The target is a bacterial Zn-ribbon domain-containing OB-fold protein.

Target sequence: MSLIERYQKTTDIGYWEGQIPMSYIYTAGRAGEKFFRELINGKIFGSKCDACKTIYVPAKIFCEKCFARLEDKYLDVGTKGKVYTFTQCYETYEGIRKEKPSVVAVIKIDGTQGFLVHWLGEIDFEKVSIGMPVEAVFKPKKDREGSILDIKYFKPVK

Starting minibinder sequence: GKSEAELLNELFQQVIRALKQKVGRISFSLSGFKDEEQIKIVIEAVKQLIIFFFLIYEKASFSNPEIYVDSDGRLKIHLHH

The two are predicted to dock like this:
């Protein structure tokens, strides 16, 4: 596929081309910097468009619907969410089969239109379900670095 | 048919396998998703998944991942290991 064809598809269907390491791209923006800095404080921050009331997580500098600037519209969205979907991972990076899987989930953050992808923890993997309420568990503050891994996992709430 | 959650789960499994086994390309049908809004969610979730596992693996060797929808309506993910 040619470069021109790739750019054309970006406008119609959704296309992304990005660089790894992602921390440089996301932390260079004011919204990304705010989001990751507040993870050090044990908080999840989003940004709210006052016009359409959309709340983005992670925080964004523009509303995708209204194109309004959101640089001064950051807010603490709390640490609770619900499992939107999940996947069981039975193998380590090295290909070693585990007896019990790790579970990665898409977690819809309560009260927002955003989500975070992260581990579930303190779970019975056979009882994980779509819609299950969960809450972020953070590393001790001394171990936080301003990354998504400052969250250890999301755990079930009653 | 499969639900949105089941389809995204299958896609996640393919992406995770590709990251572990250093497979460079994934092609996934989007015909089970209802509209562009769902497809945007899928793309964002895949981006977050790739970043998440890149950080976890510490030694991930790929760069400049590419995610797009081709002319046949398939999601293409290129991991340049």
């Amino acid at each position: 596929m040619s470069l021109i064809e790739r750019y054309q598809k970006t406008t119609d269907i959704g296309y992304w081309e990005g660089q790894i390491p992602m921390s440089y791209i996301y932390t260079a923006g004011r919204a990304g910097e705010k989001f990751f800095r507040e993870l050090i404080n044990g908080k999840i921050f989003g940004s709210k468009c006052d016009a359409c009331k959309t709340i983005y997580v992670p925080a964004k500098i523009f509303c995708e619907k209204c194109f309004a600037r959101l640089e001064d519209k950051y807010l603490d969205v709390g640490t609770k969410g619900k499992v939107y979907t999940f996947t069981q991972c039975y193998e380590t990076y090295e290909g070693i089969r585990k007896e019990k899987p790790s579970v990665v989930a898409v977690i819809k953050i309560d009260g927002t239109q955003g989500f975070l992808v992260h581990w579930l923890g303190e779970i019975d993997f056979e009882k994980v379900s779509i819609g299950m309420p969960v809450e972020a568990v953070f590393k001790p503050k001394k171990d936080r670095e301003g990354s998504i891994l400052d969250i250890k996992y999301f755990k079930p709430v009653k | 048919g499969k639900s949105e959650a089941e389809l995204l789960n299958e896609l996640f499994q393919q992406v995770i396998r590709a990251l572990k086994q250093k497979v460079g390309r994934i092609s996934f049908s989007l015909s089970g998703f209802k509209d562009e809004e769902q497809i945007k969610i899928v793309i964002e979730a895949v981006k977050q998944l790739i970043i998440f596992f890149f950080l976890i693996y510490e030694k991930a060797s790929f760069s400049n991942p590419e995610i797009y929808v081709d002319s046949d309506g398939r999601l293409k993910i290129h991991l340049h290991h």

All structures and binding effects here are computed, and none has been tested by experiment.

Q: Is F62L predicted to be positive, negative or null for affinity?

A: Negative, most likely. F62 lies in a binder loop with no lasting hold on the target, and leucine only grazes target Y26. The binder repositions: its K20 trades a backbone hydrogen bond to target E91 for a salt bridge, and its E58 hydrogen-bonds to target Y93. These contacts do not explain the loss. The starting design remains the parent sequence.

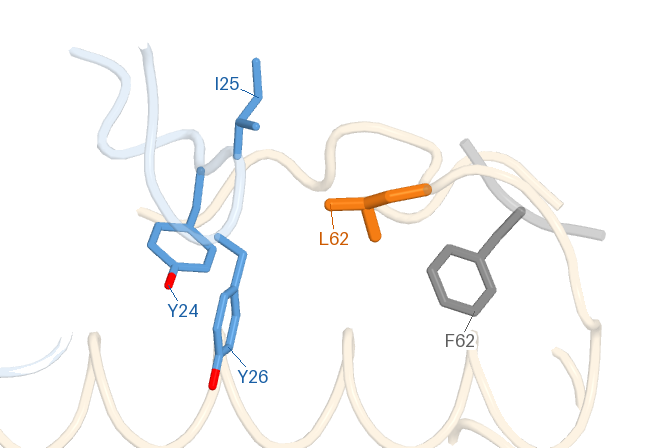
F62L near target Y24, I25 and Y26, with the old binder laid onto the new pose, the old side chain gray, the new one orange and target residues blue. These views use one predicted model apiece and draw its polar contacts as dashes; only those that persist from model to model count as bonds in the text.

Q: Is E4V+A45F+I50L expected to outperform the parent sequence at binding?

A: No, it is predicted to underperform by far. In binder helix 1, V4 replaces a hydrogen bond to target Y84 with nonpolar contact. In helix 2, position 50 stays off the interface, while A45, which rested against target F115, becomes a ring reaching target V106 and V117. Binder F12 loses those same valines. The new ring may crowd it out, though no edit is tested alone.

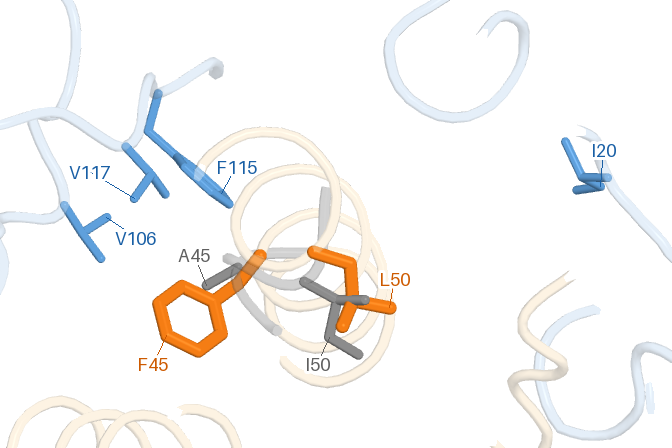
A45F and I50L, with target I20, V106, F115 and V117.

Q: What binding outcome is expected for F54M?

A: Likely comparable to the parent sequence. Neither side chain at this helix 2 position keeps a regular contact with the target, so exchanging one hydrophobic residue for another plausibly matters little. Binder K20 gains a salt bridge to target E91 without evident benefit, and the edit is not kept.

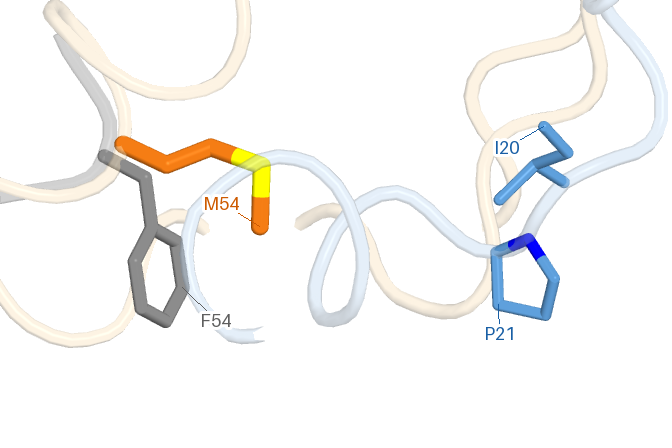
F54M, with target I20 and P21.

Q: Briefly, what does A5Y do to binding?

A: Essentially nothing, by prediction. Near the start of helix 1, binder A5 hydrogen-bonds through its backbone to target T85. Tyrosine preserves that bond and lays its ring against target Y84, T85 and I130. There is evidently room for a large residue, but extra contact does not guarantee a better design. The parent sequence stands.

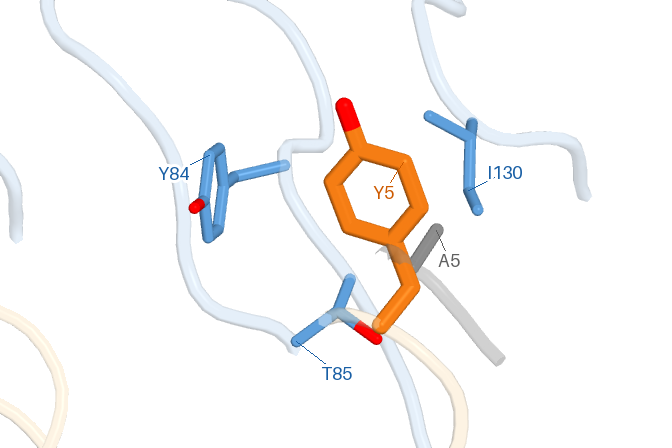
A5Y, with target Y84, T85 and I130.

Q: How does F12G rate for predicted affinity?

A: Strongly negative, most likely. Binder F12 extends from helix 1 onto V106 and V117, a hydrophobic patch on the target's strands. Glycine leaves that patch without its partner and also tends to loosen helices. A new hydrogen bond from binder Q13 to target T87 does not compensate.

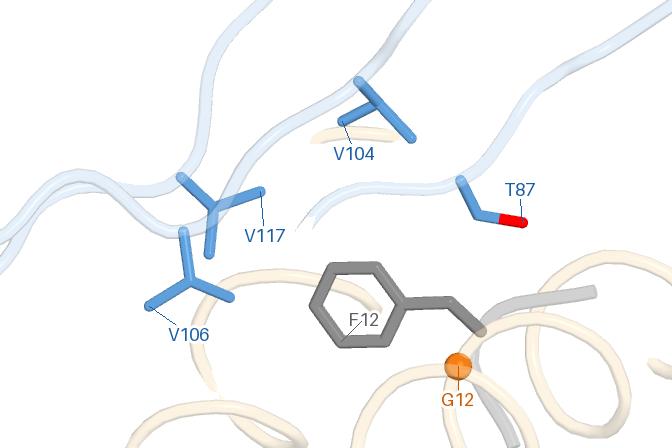
F12G, with target T87, V104, V106 and V117.

Q: Should F52M+L55F+D70A bind better than the parent sequence?

A: No, it is predicted to do far worse. Binder F52, in helix 2, nestles among target V104, H118, W119 and L149. Methionine reaches all but L149. Neighboring F55 touches L149 as leucine did, and position 70, in binder strand 2, stays clear of the target. Losing the ring at 52 is a plausible cause, but this mutant cannot separate the edits.

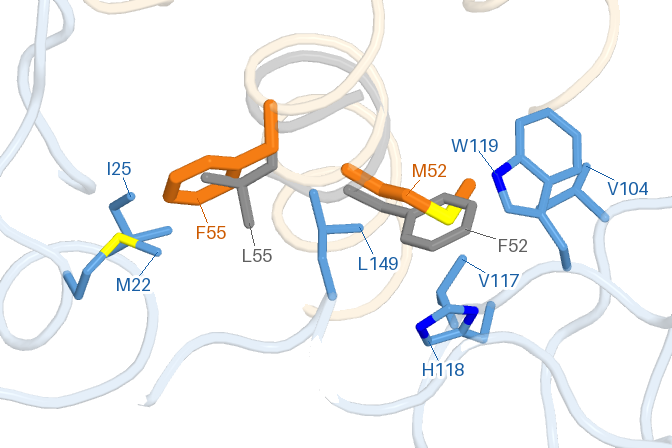
F52M and L55F, with target residues including V104, H118, W119 and L149.

Q: What is the expected outcome of F52H+E66D+I67V?

A: Likely severely impaired. In the parent sequence, F52 fills its largely hydrophobic site, while on binder strand 2, E66 lies near the like-charged target E17 and I67 leans on target W16. The mutant cannot be placed reliably on the target, so its contacts are unknown. Polar histidine may suit the F52 site poorly, although the two shortened side chains could contribute.

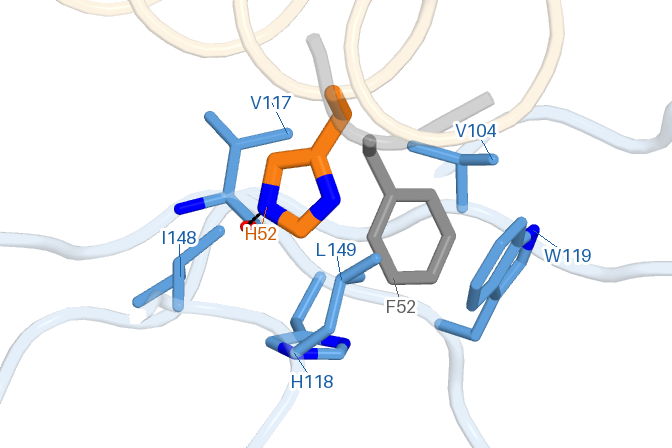
F52H, with target residues including V104, H118, W119 and L149.

Q: In short, Y57F and binding?

A: No appreciable effect is predicted. Binder Y57, in helix 2, rests against target Y93, and phenylalanine does the same. The hydroxyl appears dispensable for this contact between rings. With no gain, tyrosine stays.

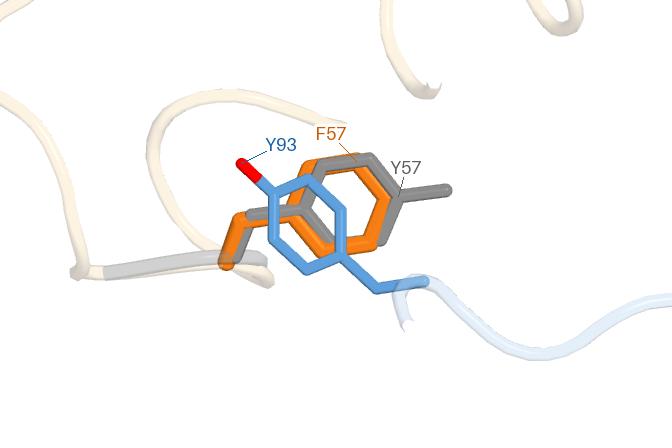
Y57F beside target Y93.

Q: Would you rate F12S as positive, negative or null for affinity?

A: Most likely negative, by a large margin. Serine gives up the phenylalanine's contacts with target V106 and V117 and merely brushes target T87. Binder F52 takes over from L49 against V117, without rescuing the design. Serine and glycine both fare badly, suggesting that the missing hydrophobic bulk matters more than glycine's flexibility.

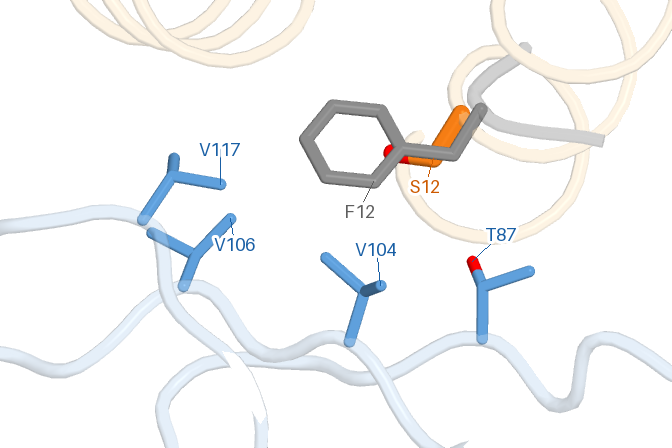
F12S, with target T87, V104, V106 and V117.

Q: Does F52M alone outperform the parent sequence at binding?

A: No, it is predicted to underperform heavily. Methionine keeps target H118 and W119 and adds V117, but loses V104 and L149. The binder settles differently, and its L8 leaves target Y84. This edit is thus enough for a large loss by itself. A flexible hydrophobic chain seems a poor substitute for a broad, flat ring here.

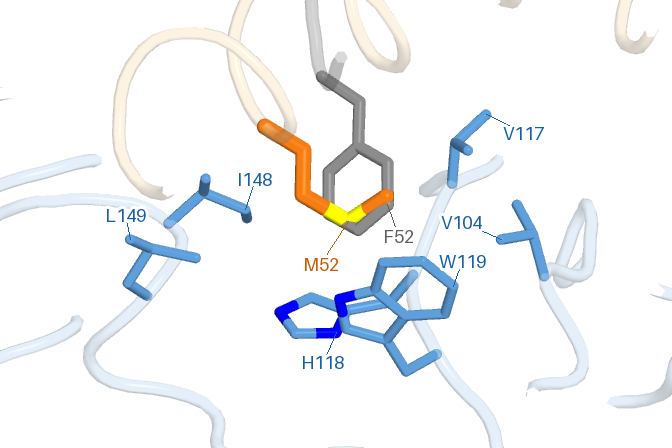
F52M, with target V104, V117, H118, W119, I148 and L149.

Q: How is A5P expected to bind relative to the parent sequence?

A: Likely improved. Proline retains the backbone hydrogen bond to target T85 and sits against target Y84. As the binder adjusts, its I51 gains contact with target I25 and its E4 loses the hydrogen bond to Y84. Tyrosine also reached Y84 without helping, so that contact alone is an unlikely explanation. Proline is often accommodated in a helix's first turn, and its rigidity may favor this placement. A5P joins the parent sequence.

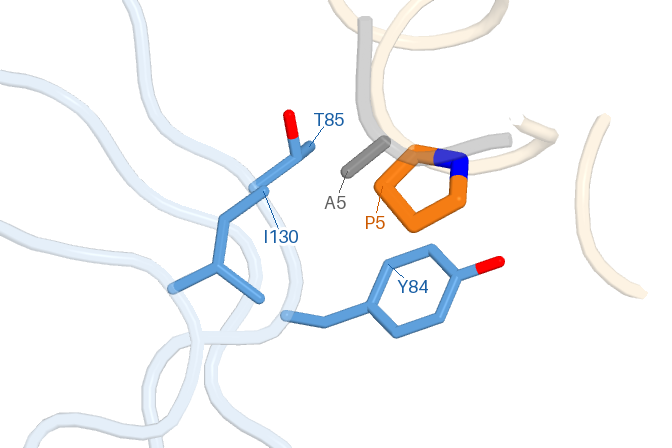
A5P, with target Y84, T85 and I130.

Q: Briefly, what do N9H+I56L+D70S do to binding?

A: They are predicted to impair it greatly. Binder N9, in helix 1, hydrogen-bonds to target T87. Histidine instead lies against T87 and bonds to the backbone of target F86. In helix 2, L56 keeps isoleucine's contact with target W119 and adds L149, while position 70 remains uninvolved. Binder I51 loses target I25. The altered hydrogen bonding may be costly, but no single edit can be blamed.

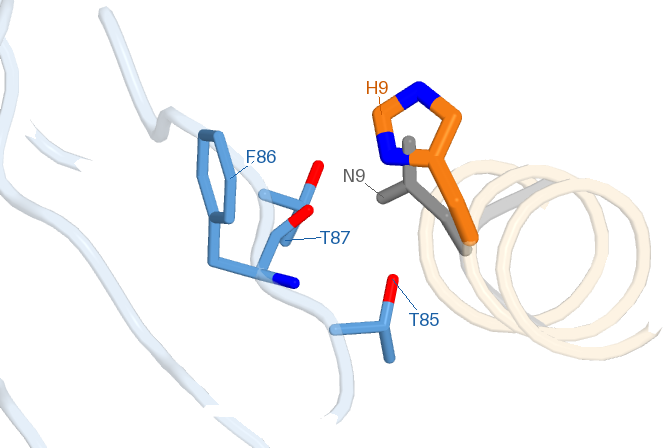
N9H, with target T85, F86 and T87.

Q: Is E44M positive, negative or null for predicted affinity?

A: Strongly negative, most likely. Binder E44, in helix 2, lies along target F115, which methionine hardly reaches. In the altered pose, binder A45 also loses F115 and binder P5 loses target Y84. Glutamate may work here because its carbon stem can meet the ring while its tip stays in polar surroundings. A more hydrophobic residue need not fit better.

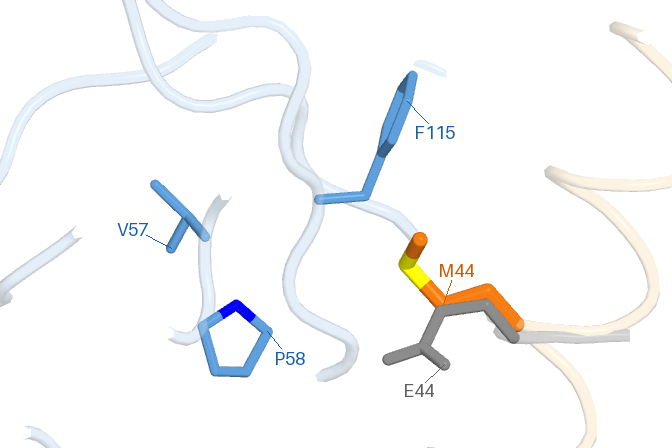
E44M, with target V57, P58 and F115.

Q: Is K47E+I51Y+K59E expected to outperform the parent sequence?

A: Yes, it is predicted to bind better. In helix 2, I51 touched target M22, I25 and Y26, whereas tyrosine covers P21 and I25. Position 47 stays marginal, skimming target I25 instead of I20. In the following binder loop, E59 meets target Y93, which lysine did not, and binder K20 joins it there. The ring's fit and the added contact around Y93 may both help, as might the charge reversals, but credit belongs to the set. All three edits enter the parent sequence.

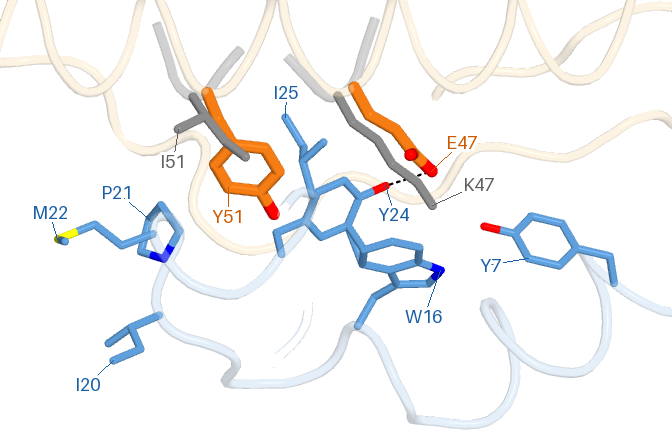
I51Y and K47E, with target residues including I20, P21, M22 and I25.

Q: What binding outcome do you expect for Q48E?

A: Likely much impaired. From the middle of helix 2, binder Q48 lies against target F115 and V117 and hydrogen-bonds to the backbone of both. Glutamate keeps the packing but only the V117 bond. Glutamine's amide both donates and accepts hydrogen bonds, whereas a carboxylate only accepts and is costly to bury, which probably explains the loss. Binder F12 also slips off target V117.

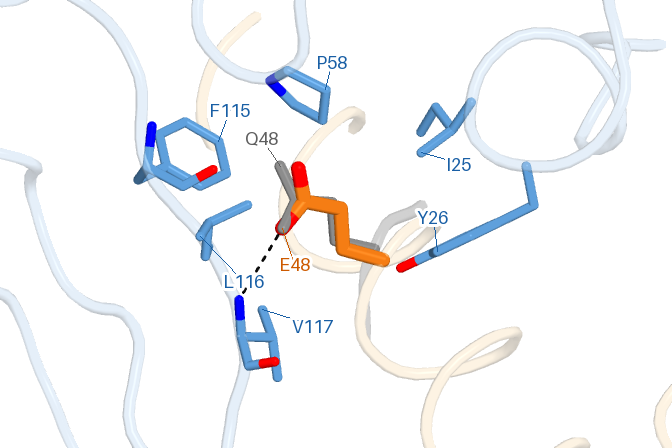
Q48E, with target residues including F115, L116 and V117.

Q: In brief, Y68W and binding?

A: No real effect is expected. Binder Y68, on strand 2, only grazes target Q8, and tryptophan finds no consistent partner. Binder P65 gains contact with target M22, to no apparent advantage. This position seems too peripheral for a larger ring to help, so the parent sequence is unchanged.

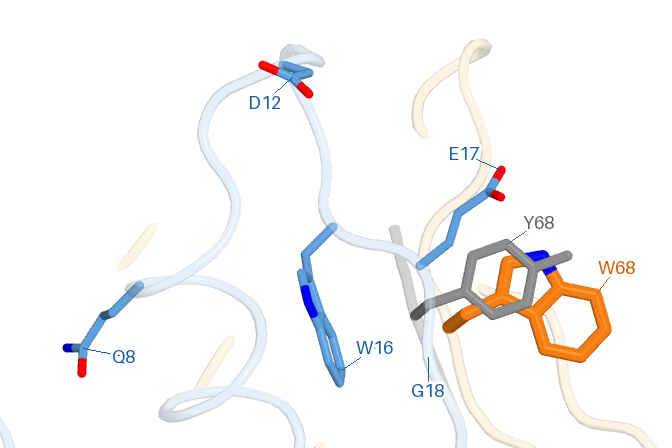
Y68W, with target Q8, D12, W16, E17 and G18.

Q: How does Q48E+I67V+Y68W rate for predicted affinity?

A: Very negative, most likely. Binder E48 now makes neither of glutamine's backbone hydrogen bonds and touches only target V117. On strand 2, V67 loses isoleucine's faint contact with target Q8, and W68 brushes target Y7 instead of Q8. Since Q48E alone is damaging and Y68W alone is neutral, Q48E is the likeliest cause, though I67V is not isolated.

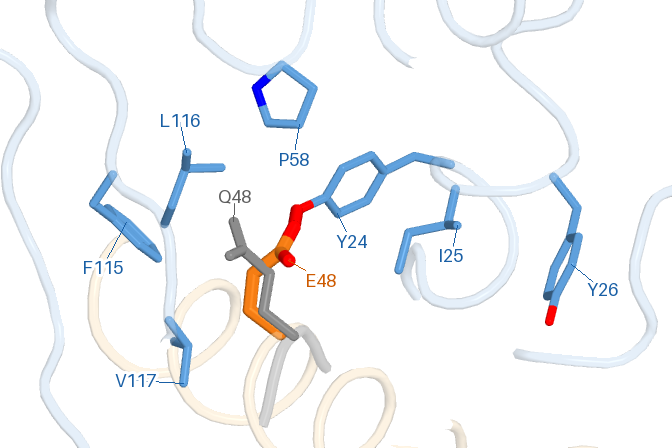
Q48E, with target residues including Y26, F115, L116 and V117.

The best design overall carries A5P+K47E+I51Y+K59E. It is predicted to bind better than the start, with a confidently modeled interface.

Final sequence: GKSEPELLNELFQQVIRALKQKVGRISFSLSGFKDEEQIKIVIEAVEQLIYFFFLIYEEASFSNPEIYVDSDGRLKIHLHH

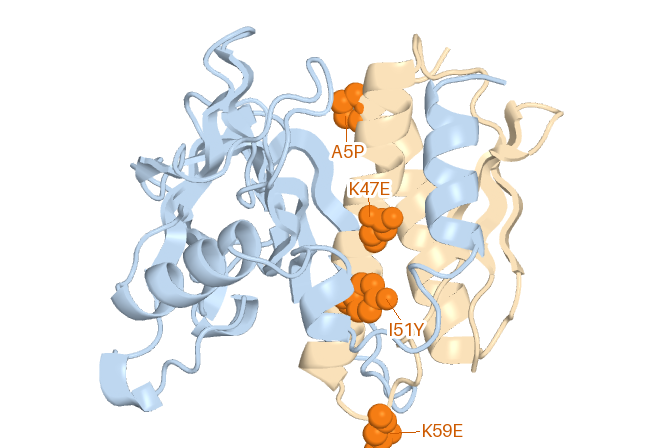
The final complex, with the target pale blue, the binder pale orange and side chains that differ from the start as orange spheres.

The predictions favor a binder whose two helices cover the target's hydrophobic strands. Binder position 12 wants a bulky hydrophobic residue, here phenylalanine, over target V106 and V117. Position 52 favors phenylalanine among target V104, H118, W119 and L149. Position 48 favors glutamine's neutral amide against the backbone of target F115 and V117. Position 44 prefers glutamate, which in the final model touches target F115 and forms a salt bridge with target K60.

Around this core, the predictions favor proline at binder position 5 beside target Y84, and E47, Y51 and E59 as a set, with Y51 on target P21 and I25 and E59 on target Y93. They disfavor small residues at 12, methionine at 44 or 52, and an acid at 48. Bulk at 45 and histidine at 9 or 52 are suspect, though tested only in combinations. The swaps tried at binder positions 54, 57 and 68 offer no predicted gain, and even a loop residue without a firm target contact, such as binder F62, can be worth keeping.